# Reworking a nanobody's contacts with an SH3 domain

The target was the histone acetyltransferase Rv0428c-like SH3 domain-containing protein from Miniimonas, possibly just one domain of it.

Target sequence: MEEPLRAGDRVVLRYRLSEAEVAAAPDGPHLTDVVGVLTQVGADAVVVDSRRGPVTVARSAVVLAKRLPPALPRC

Starting nanobody (VHH): QVQLVESGGGSVQAGGSLRLSCAASGRTVSDLAMAWFRQAPGKERENVAVIRARSGSTYYAESVKGRFTISRDNAKNTVYLQMNSLKPEDTAVYYCAADDFDSFHLNDPDYYEYWGQGTQVTVSS

The predicted pose of the binder on its target:
């Protein structure tokens, strides 16, 4: 049983791409991953603050989630 | 919990070879995505090579293709990086990394949960 995700958690999420995203690259993947800190945890969606900016993921699209330790220092 | 211990680093002249080892404990290496990263002073940690969980499919950074080979020995629970035709530009601390999520973005260090302490490789001209 997994603990609920909370804002402030660093996570990796595997999620289904939306129908629009799949249609835009029909030979591409139907799943992808994002890693970062959760900044919003709503009833229908979560927001992950990734290095490439915020990514909004529908809760219904999440296939797997894993809480990670803080990122390692760069130097 | 996974522990990773690198070994095999050292100093070598340009054109030489080294083999790095990453002994894993806590999990079977074939169940993990495993990778080598390197970091030169003042630079960000960059991916060198990846070997994916189970399938063992490999990926290499363009700068090392044809010179470096990642491999896995399941009996010894160890991953190797064979480094041939070494150049001064290959001088760095080399890190072994592992992740059980087998992410689609395995060239990004942010996706790896487990890290070794690093081993220094110095290539002199």
């Amino acid at each position: 049983m997994e603990e609920p995700l909370r804002a402030g958690d660093r996570v990796v999420l595997r999620y289904r791409l939306s129908e629009a995203e799949v249609a835009a690259a029909p030979d591409g993947p139907h799943l992808t991953d994002v890693v970062g800190v959760l900044t919003q945890v709503g009833a229908d969606a979560v927001v992950v603050d990734s290095r490439r900016g915020p990514v909004t993921v529908a809760r219904s699209a999440v296939v797997l989630a894993k809480r990670l330790p803080p990122a390692l220092p760069r130097c | 919990q996974v522990q990773l211990v690198e070994s095999g680093g050292g100093s070598v002249q340009a054109g030489g070879s080294l083999r790095l080892s990453c002994a894993a404990s806590g999990r079977t290496v074939s169940d993990l995505a495993m990778a080598w990263f390197r970091q030169a002073p003042g630079k960000e940690r960059e991916n060198v090579a990846v070997i994916r969980a189970r399938s063992g499919s490999t990926y290499y950074a363009e700068s090392v293709k044809g010179r470096f080979t990642i491999s896995r020995d399941n009996a010894k629970n160890t991953v190797y990086l064979q480094m041939n035709s070494l150049k001064p530009e290959d001088t760095a601390v080399y890190y072994c990394a592992a992740d059980d999520f087998d992410s689609f973005h395995l060239n990004d260090p942010d996706y790896y949960e487990y890290w070794g302490q690093g081993t220094q490789v110095t290539v002199s001209s």

Residues are numbered sequentially along each chain, not by an antibody scheme. All structures and binding outcomes here were computed, and none was measured.

The target site comprised strand residues, including Val12, Arg14, Leu31 through Val35, Leu64 and Lys66, and loop residues such as Arg51, Pro69 and Leu72. It mixed hydrophobic patches with mostly positive charges. The nanobody engaged it chiefly through CDR3, with contacts from Asp99 to Glu113.

## Trial 1: Phe104Trp + Asp110Tyr

The Phe104Trp + Asp110Tyr variant was predicted to perform far worse than the starting design. In CDR3, Phe104 had packed against target Arg14, Leu31, Thr32 and Asp33, while Asp110 formed a salt bridge with target Arg51. The variant could not be placed reliably, so either added bulk or lost charge might have been responsible.

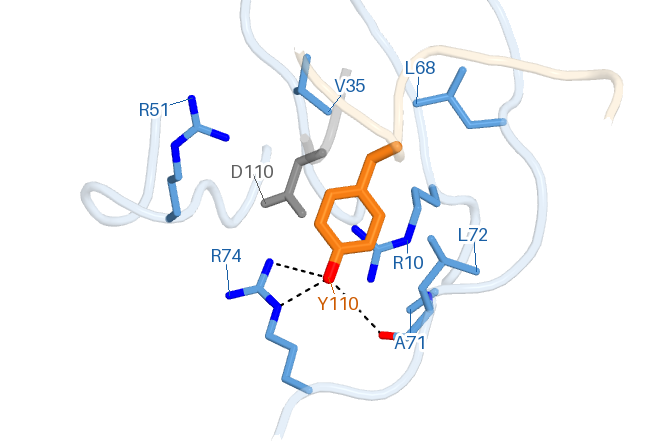
Asp110Tyr near target Arg10, Arg51 and Arg74, with the old side chain gray, the new one orange and target residues blue. Throughout, dashed lines are the polar contacts of just the one model drawn; a bond that most other predictions lack is treated as absent in the text.

## Trial 2: Asp110Asn

Introduced into the starting design, Asp110Asn was a large setback for predicted binding, and the complex became uncertain. Asparagine is about the size of aspartate and could in principle retain the backbone hydrogen bond to target Arg10, but it cannot form a salt bridge with target Arg51. The negative charge therefore probably mattered.

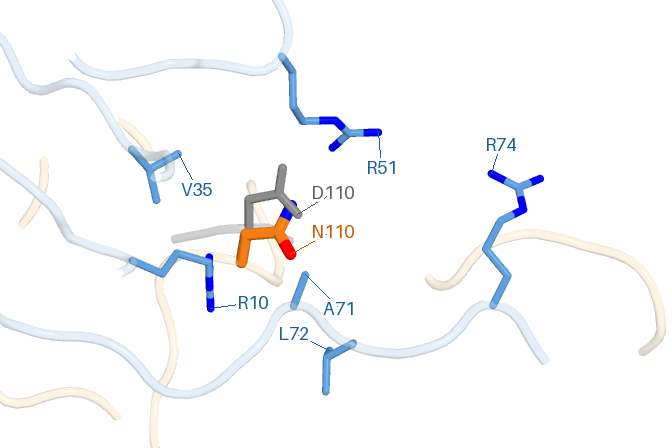
Asp110Asn with target Arg10, Val35, Arg51 and Arg74.

## Trial 3: Phe101Leu + Tyr111Met

With Phe101Leu + Tyr111Met, predicted binding went down. Phe101 had rested on target Val12, Arg14, Asp33, Leu64 and Lys66. Tyr111 had covered target Val12 and Asp33 through Val35, hydrogen bonding to the backbone of Asp33 and Val35. Both replacements kept hydrophobic character but removed a ring, and without a dependable pose their effects could not be separated.

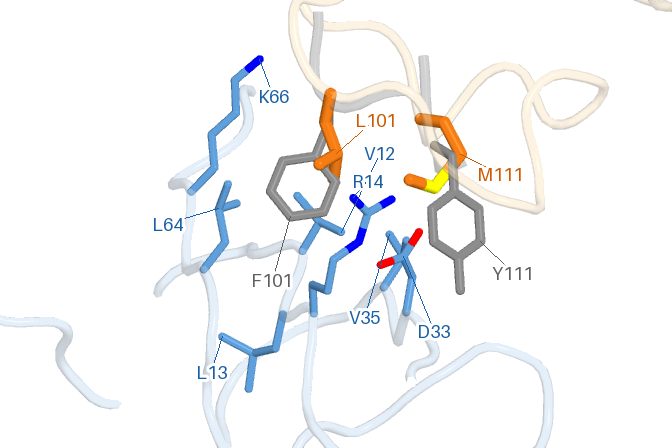
Phe101Leu + Tyr111Met with target Val12, Arg14, Val35 and Leu64.

## Trial 4: His105Glu + Asp110Phe

Taken together, His105Glu + Asp110Phe appeared to disfavor binding strongly in the model. His105 had hydrogen bonded to target Thr32 and the backbone of target Asp33. No reliable complex emerged, but glutamate might have been repelled by Asp33, and phenylalanine could not supply the charge at 110.

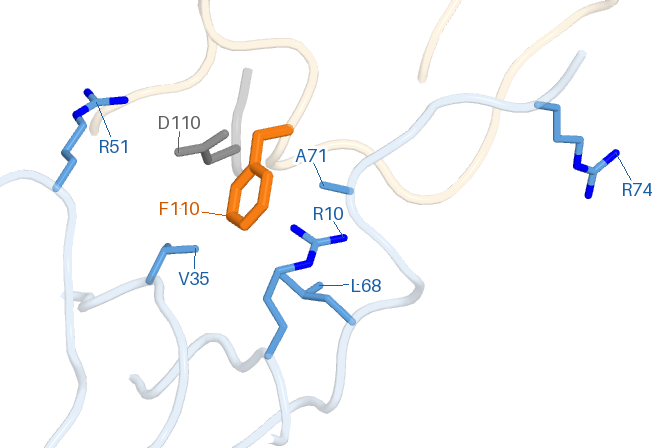
Asp110Phe with target Arg10, Val35, Arg51 and Arg74.

## Trial 5: Phe104Val + Asp110Tyr

For Phe104Val + Asp110Tyr, the model expected binding to fall sharply, and the pose was again unresolved. Valine offered less surface to target Arg14 and Leu31. Still, large and small residues at 104 had now fared similarly alongside Tyr110, consistent with the missing aspartate being the shared problem.

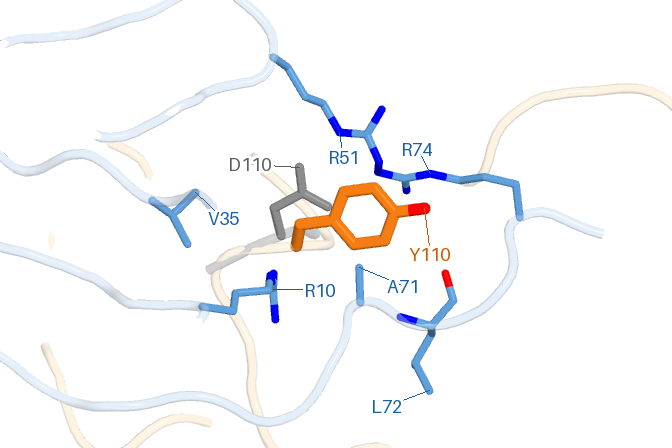
Asp110Tyr, with the variant laid onto the earlier design's pose, near target Arg10, Arg51 and Arg74.

## Trial 6: Asp102Asn

The Asp102Asn variant was predicted to outperform the starting design and became the best design so far. Both residues hydrogen bonded to target Arg14 through their backbone, and neighboring Ser103 lost its hydrogen bond to target Asp33. These contacts did not explain the gain, although this aspartate, unlike Asp110, had no salt bridge to lose.

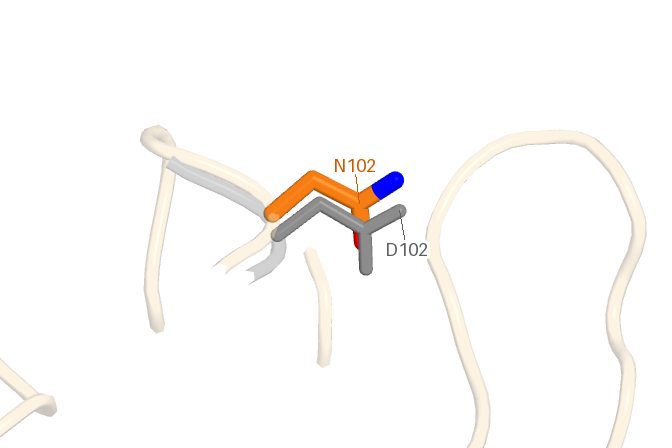
Asp102Asn, with no target residue close enough to be drawn.

## Trial 7: His105Leu + Tyr111Phe

Added to the Asn102 design, His105Leu + Tyr111Phe was a major setback for computed binding. Leucine could not reproduce the histidine's hydrogen bonds to target Thr32 and Asp33. Phenylalanine kept the ring at 111 but lacked the hydroxyl that had reached the backbone of target Asp33. The pose was uncertain, and neither loss could be singled out.

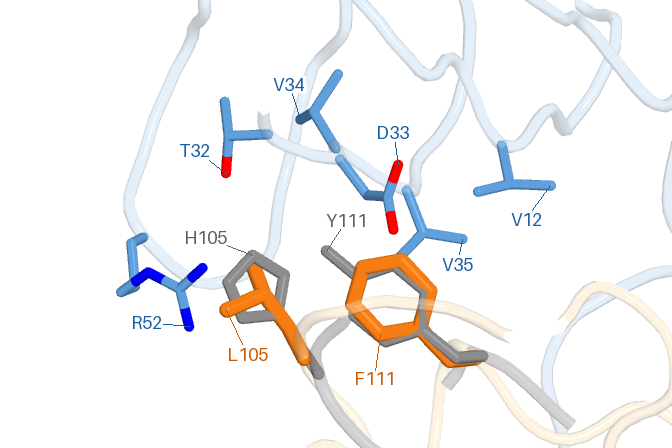
His105Leu + Tyr111Phe with target Val12 and Thr32 through Val35.

## Trial 8: Phe101Tyr + Tyr111Val

On making Phe101Tyr + Tyr111Val, predicted binding dropped steeply. One replacement added a hydroxyl to the ring lying against target Val12 and Leu64, while the other removed both ring and hydroxyl beside target Val35. Either might have disturbed the packing, but the model gave no trustworthy arrangement to inspect.

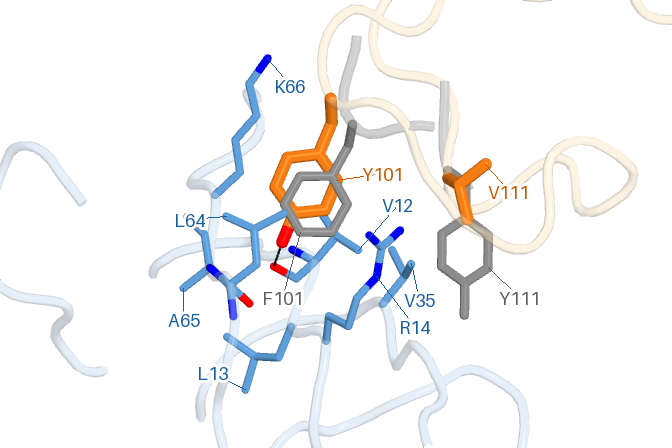
Phe101Tyr + Tyr111Val with target Val12, Val35, Leu64 and Lys66.

## Trial 9: Tyr111Thr

Taken on its own, Tyr111Thr appeared to disfavor binding in the prediction. Threonine only grazed target Val35 and Leu68, losing the tyrosine's broad packing and its hydrogen bond to target Asp33. A new salt bridge between binder Asp108 and target Arg51 did not compensate. A hydroxyl on so short a side chain apparently could not stand in for tyrosine.

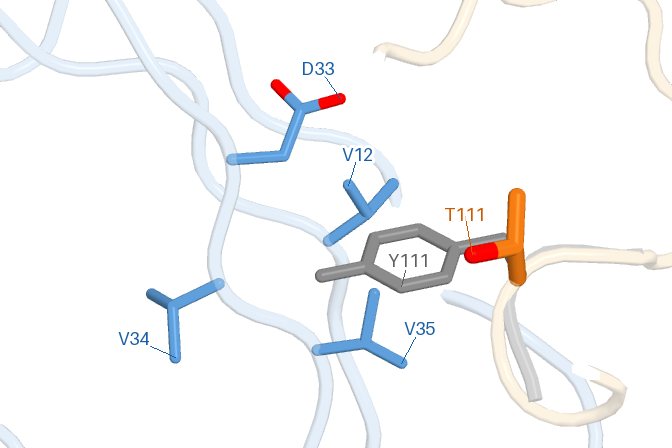
Tyr111Thr with target Val12, Asp33, Val34 and Val35.

## Trial 10: Gly56Asp + Phe101Ile

For Gly56Asp + Phe101Ile, the model expected binding to rise, and both were carried forward with Asn102. Binder position 56, in CDR2, made no persistent target contact before or after. Ile101 kept the packing on target Val12 and Leu64 and the backbone hydrogen bond to target Arg14, but no longer packed against Arg14 or Lys66. An aliphatic side chain evidently could serve this hydrophobic patch, though the gain could not be assigned to either replacement.

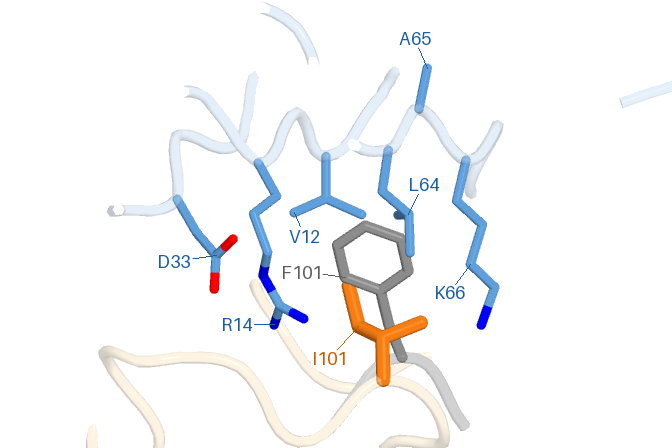
Phe101Ile with target Val12, Arg14, Leu64 and Lys66.

## Trial 11: Tyr111Ala

The Tyr111Ala variant was predicted to perform far worse than the best design so far, and it had no well-defined pose. A methyl group could neither cover target Val12, Val34 and Val35 nor hydrogen bond to the strand's backbone. Together with the threonine result, this suggested that Tyr111 was an anchor.

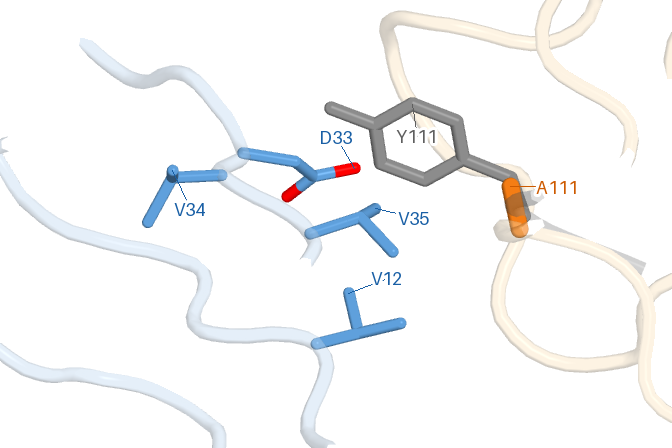
Tyr111Ala with target Val12, Asp33, Val34 and Val35.

## Trial 12: Ser103Thr

Introduced into this binder, Ser103Thr was a large setback for predicted binding. Serine had only brushed target Arg14 and Asp33, whereas threonine gained a hydrogen bond to Asp33, so the contacts did not account for the result. Its branched side chain may have strained the loop.

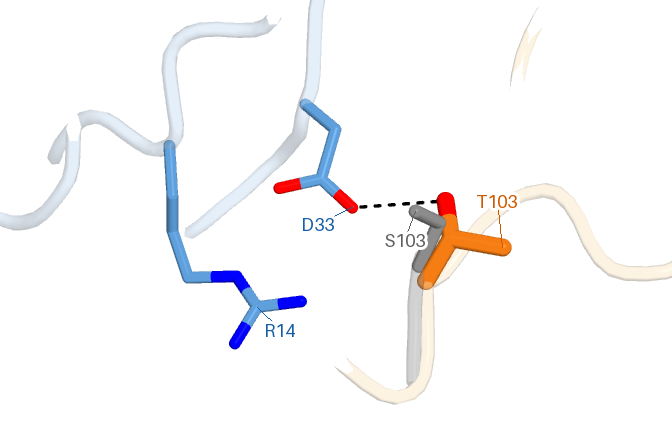
Ser103Thr with target Arg14 and Asp33.

## Trial 13: Tyr111Gly + Glu113Ser

With Tyr111Gly + Glu113Ser, computed binding went down markedly. Glu113 had formed a salt bridge with target Lys66 and packed on target Leu68 and Pro69. Serine lacked that charge and reach, while glycine removed the side chain at 111 entirely. The binder could not be placed reliably, and the tyrosine's loss alone might have explained that.

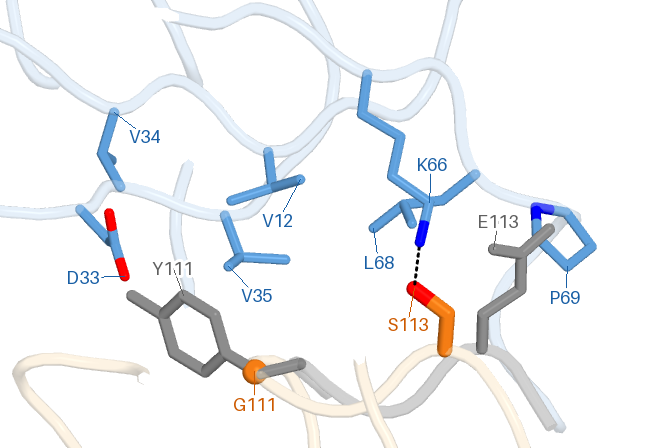
Tyr111Gly + Glu113Ser with target Val12, Val35, Lys66 and Pro69.

## Trial 14: His105Phe + Asn107Asp

As a pair, His105Phe + Asn107Asp appeared to favor binding in the model, and both joined the best design so far. Phe105 still packed on target Asp33 but gave up the histidine's hydrogen bonds, which were thus dispensable here. Position 107 made no lasting contact, though its new charge might have suited the basic site. Elsewhere, Ile101 gained packing on target Lys66 and Asp110 on target Val35, while Phe104 lost it on target Thr32. Neither replacement was tested alone.

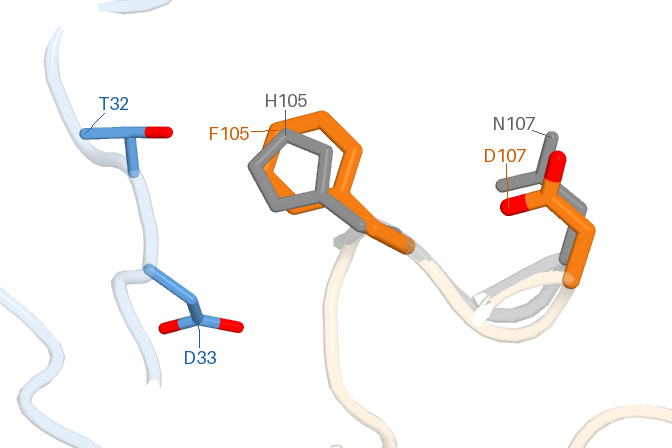
His105Phe + Asn107Asp with target Thr32 and Asp33.

## Trial 15: Phe104Trp

For Phe104Trp, the model expected binding to fall. Tryptophan kept the backbone hydrogen bond to target Asp33 but traded packing on target Arg14 and Leu31 for Pro29 and Thr32. Ile101 also lost its contact with target Lys66, and Phe105 with target Asp33. The larger ring seemed to fit differently, at its neighbors' expense.

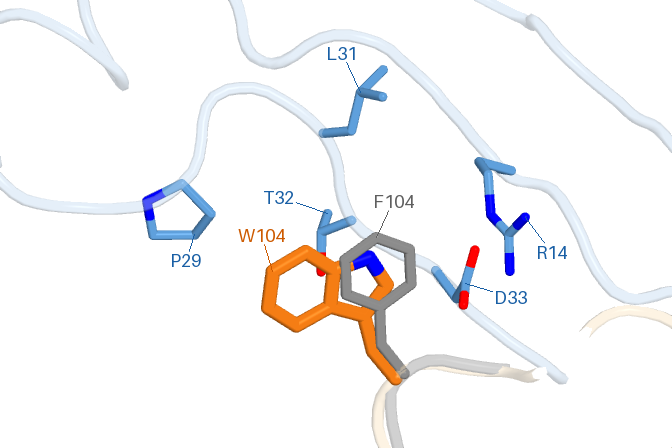
Phe104Trp with target Arg14, Pro29, Leu31 and Asp33.

## Trial 16: Phe104Tyr + Phe105Tyr

The Phe104Tyr + Phe105Tyr variant was predicted to fare far worse than the best design so far. Tyr104 packed on target Pro29, Leu31 and Thr32, leaving Arg14, while Tyr105 exchanged packing on target Asp33 for a hydrogen bond to Thr32. Asp110 gained a salt bridge with target Arg10, but Ile101 lost its backbone hydrogen bond to target Arg14, and binder Glu44 its contact with target Arg74. The added hydroxyls may have pulled the loop out of position.

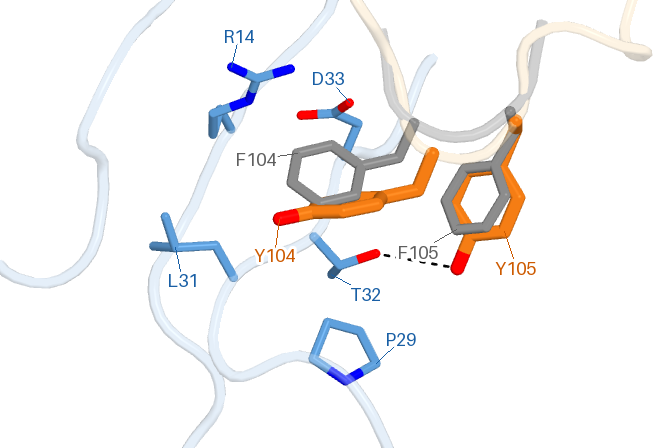
Phe104Tyr + Phe105Tyr with target Arg14, Pro29, Thr32 and Asp33.

## Trial 17: Phe105Tyr + Tyr111Ile

Introduced together, Phe105Tyr + Tyr111Ile were a severe setback for predicted binding and left the pose uncertain. Isoleucine could not hydrogen bond to the backbone of target Asp33 and Val35 as Tyr111 had. That loss fitted the earlier results at 111, though the new hydroxyl at 105 might also have contributed.

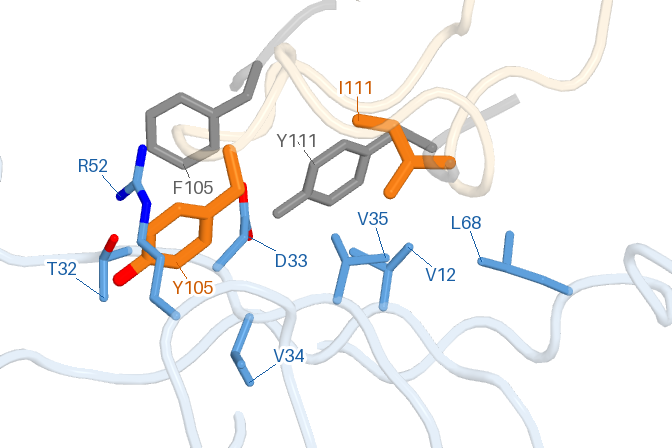
Phe105Tyr + Tyr111Ile with target Val12 and Thr32 through Val35.

## The resulting design

The best design overall came from trial 14 and carried Gly56Asp + Phe101Ile + Asp102Asn + His105Phe + Asn107Asp. It was predicted to bind far better than the start, with a confidently modelled interface.

Final sequence: QVQLVESGGGSVQAGGSLRLSCAASGRTVSDLAMAWFRQAPGKERENVAVIRARSDSTYYAESVKGRFTISRDNAKNTVYLQMNSLKPEDTAVYYCAADDINSFFLDDPDYYEYWGQGTQVTVSS

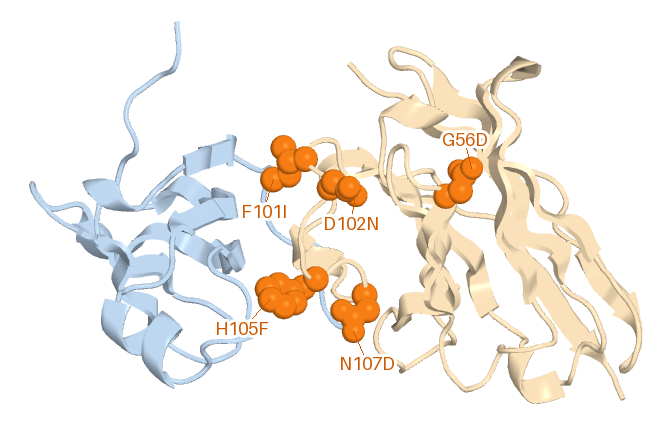
The whole final complex, with the target pale blue, the binder pale orange and side chains that differ from the start as orange spheres.

## What this target wants from a binder

The predictions favored keeping Tyr111, whose ring covered the target's valines while its hydroxyl reached the strand backbone, and a negative charge at 110, facing target Arg51 and Arg74. Every variant that changed either position fared worse.

They also favored phenylalanine at 104 against target Arg14 and Leu31, a hydrophobic residue such as isoleucine at 101 against target Val12 and Leu64, neutral asparagine at 102 and serine at 103. Phe105, Asp56 and Asp107 belonged to improved pairs, as did Ile101, so their individual worth remained unknown.

Around this core, binder Asp100 and Glu113 paired with target Lys66, binder Asp108 paired with target Arg74, and framework Arg45 and Trp115 packed on target Leu72, though none was tested alone. The predictions argued against shrinking Tyr111, neutralizing Asp110, enlarging Phe104 or branching Ser103, and a new hydrogen bond or salt bridge was not by itself a sign of a better design.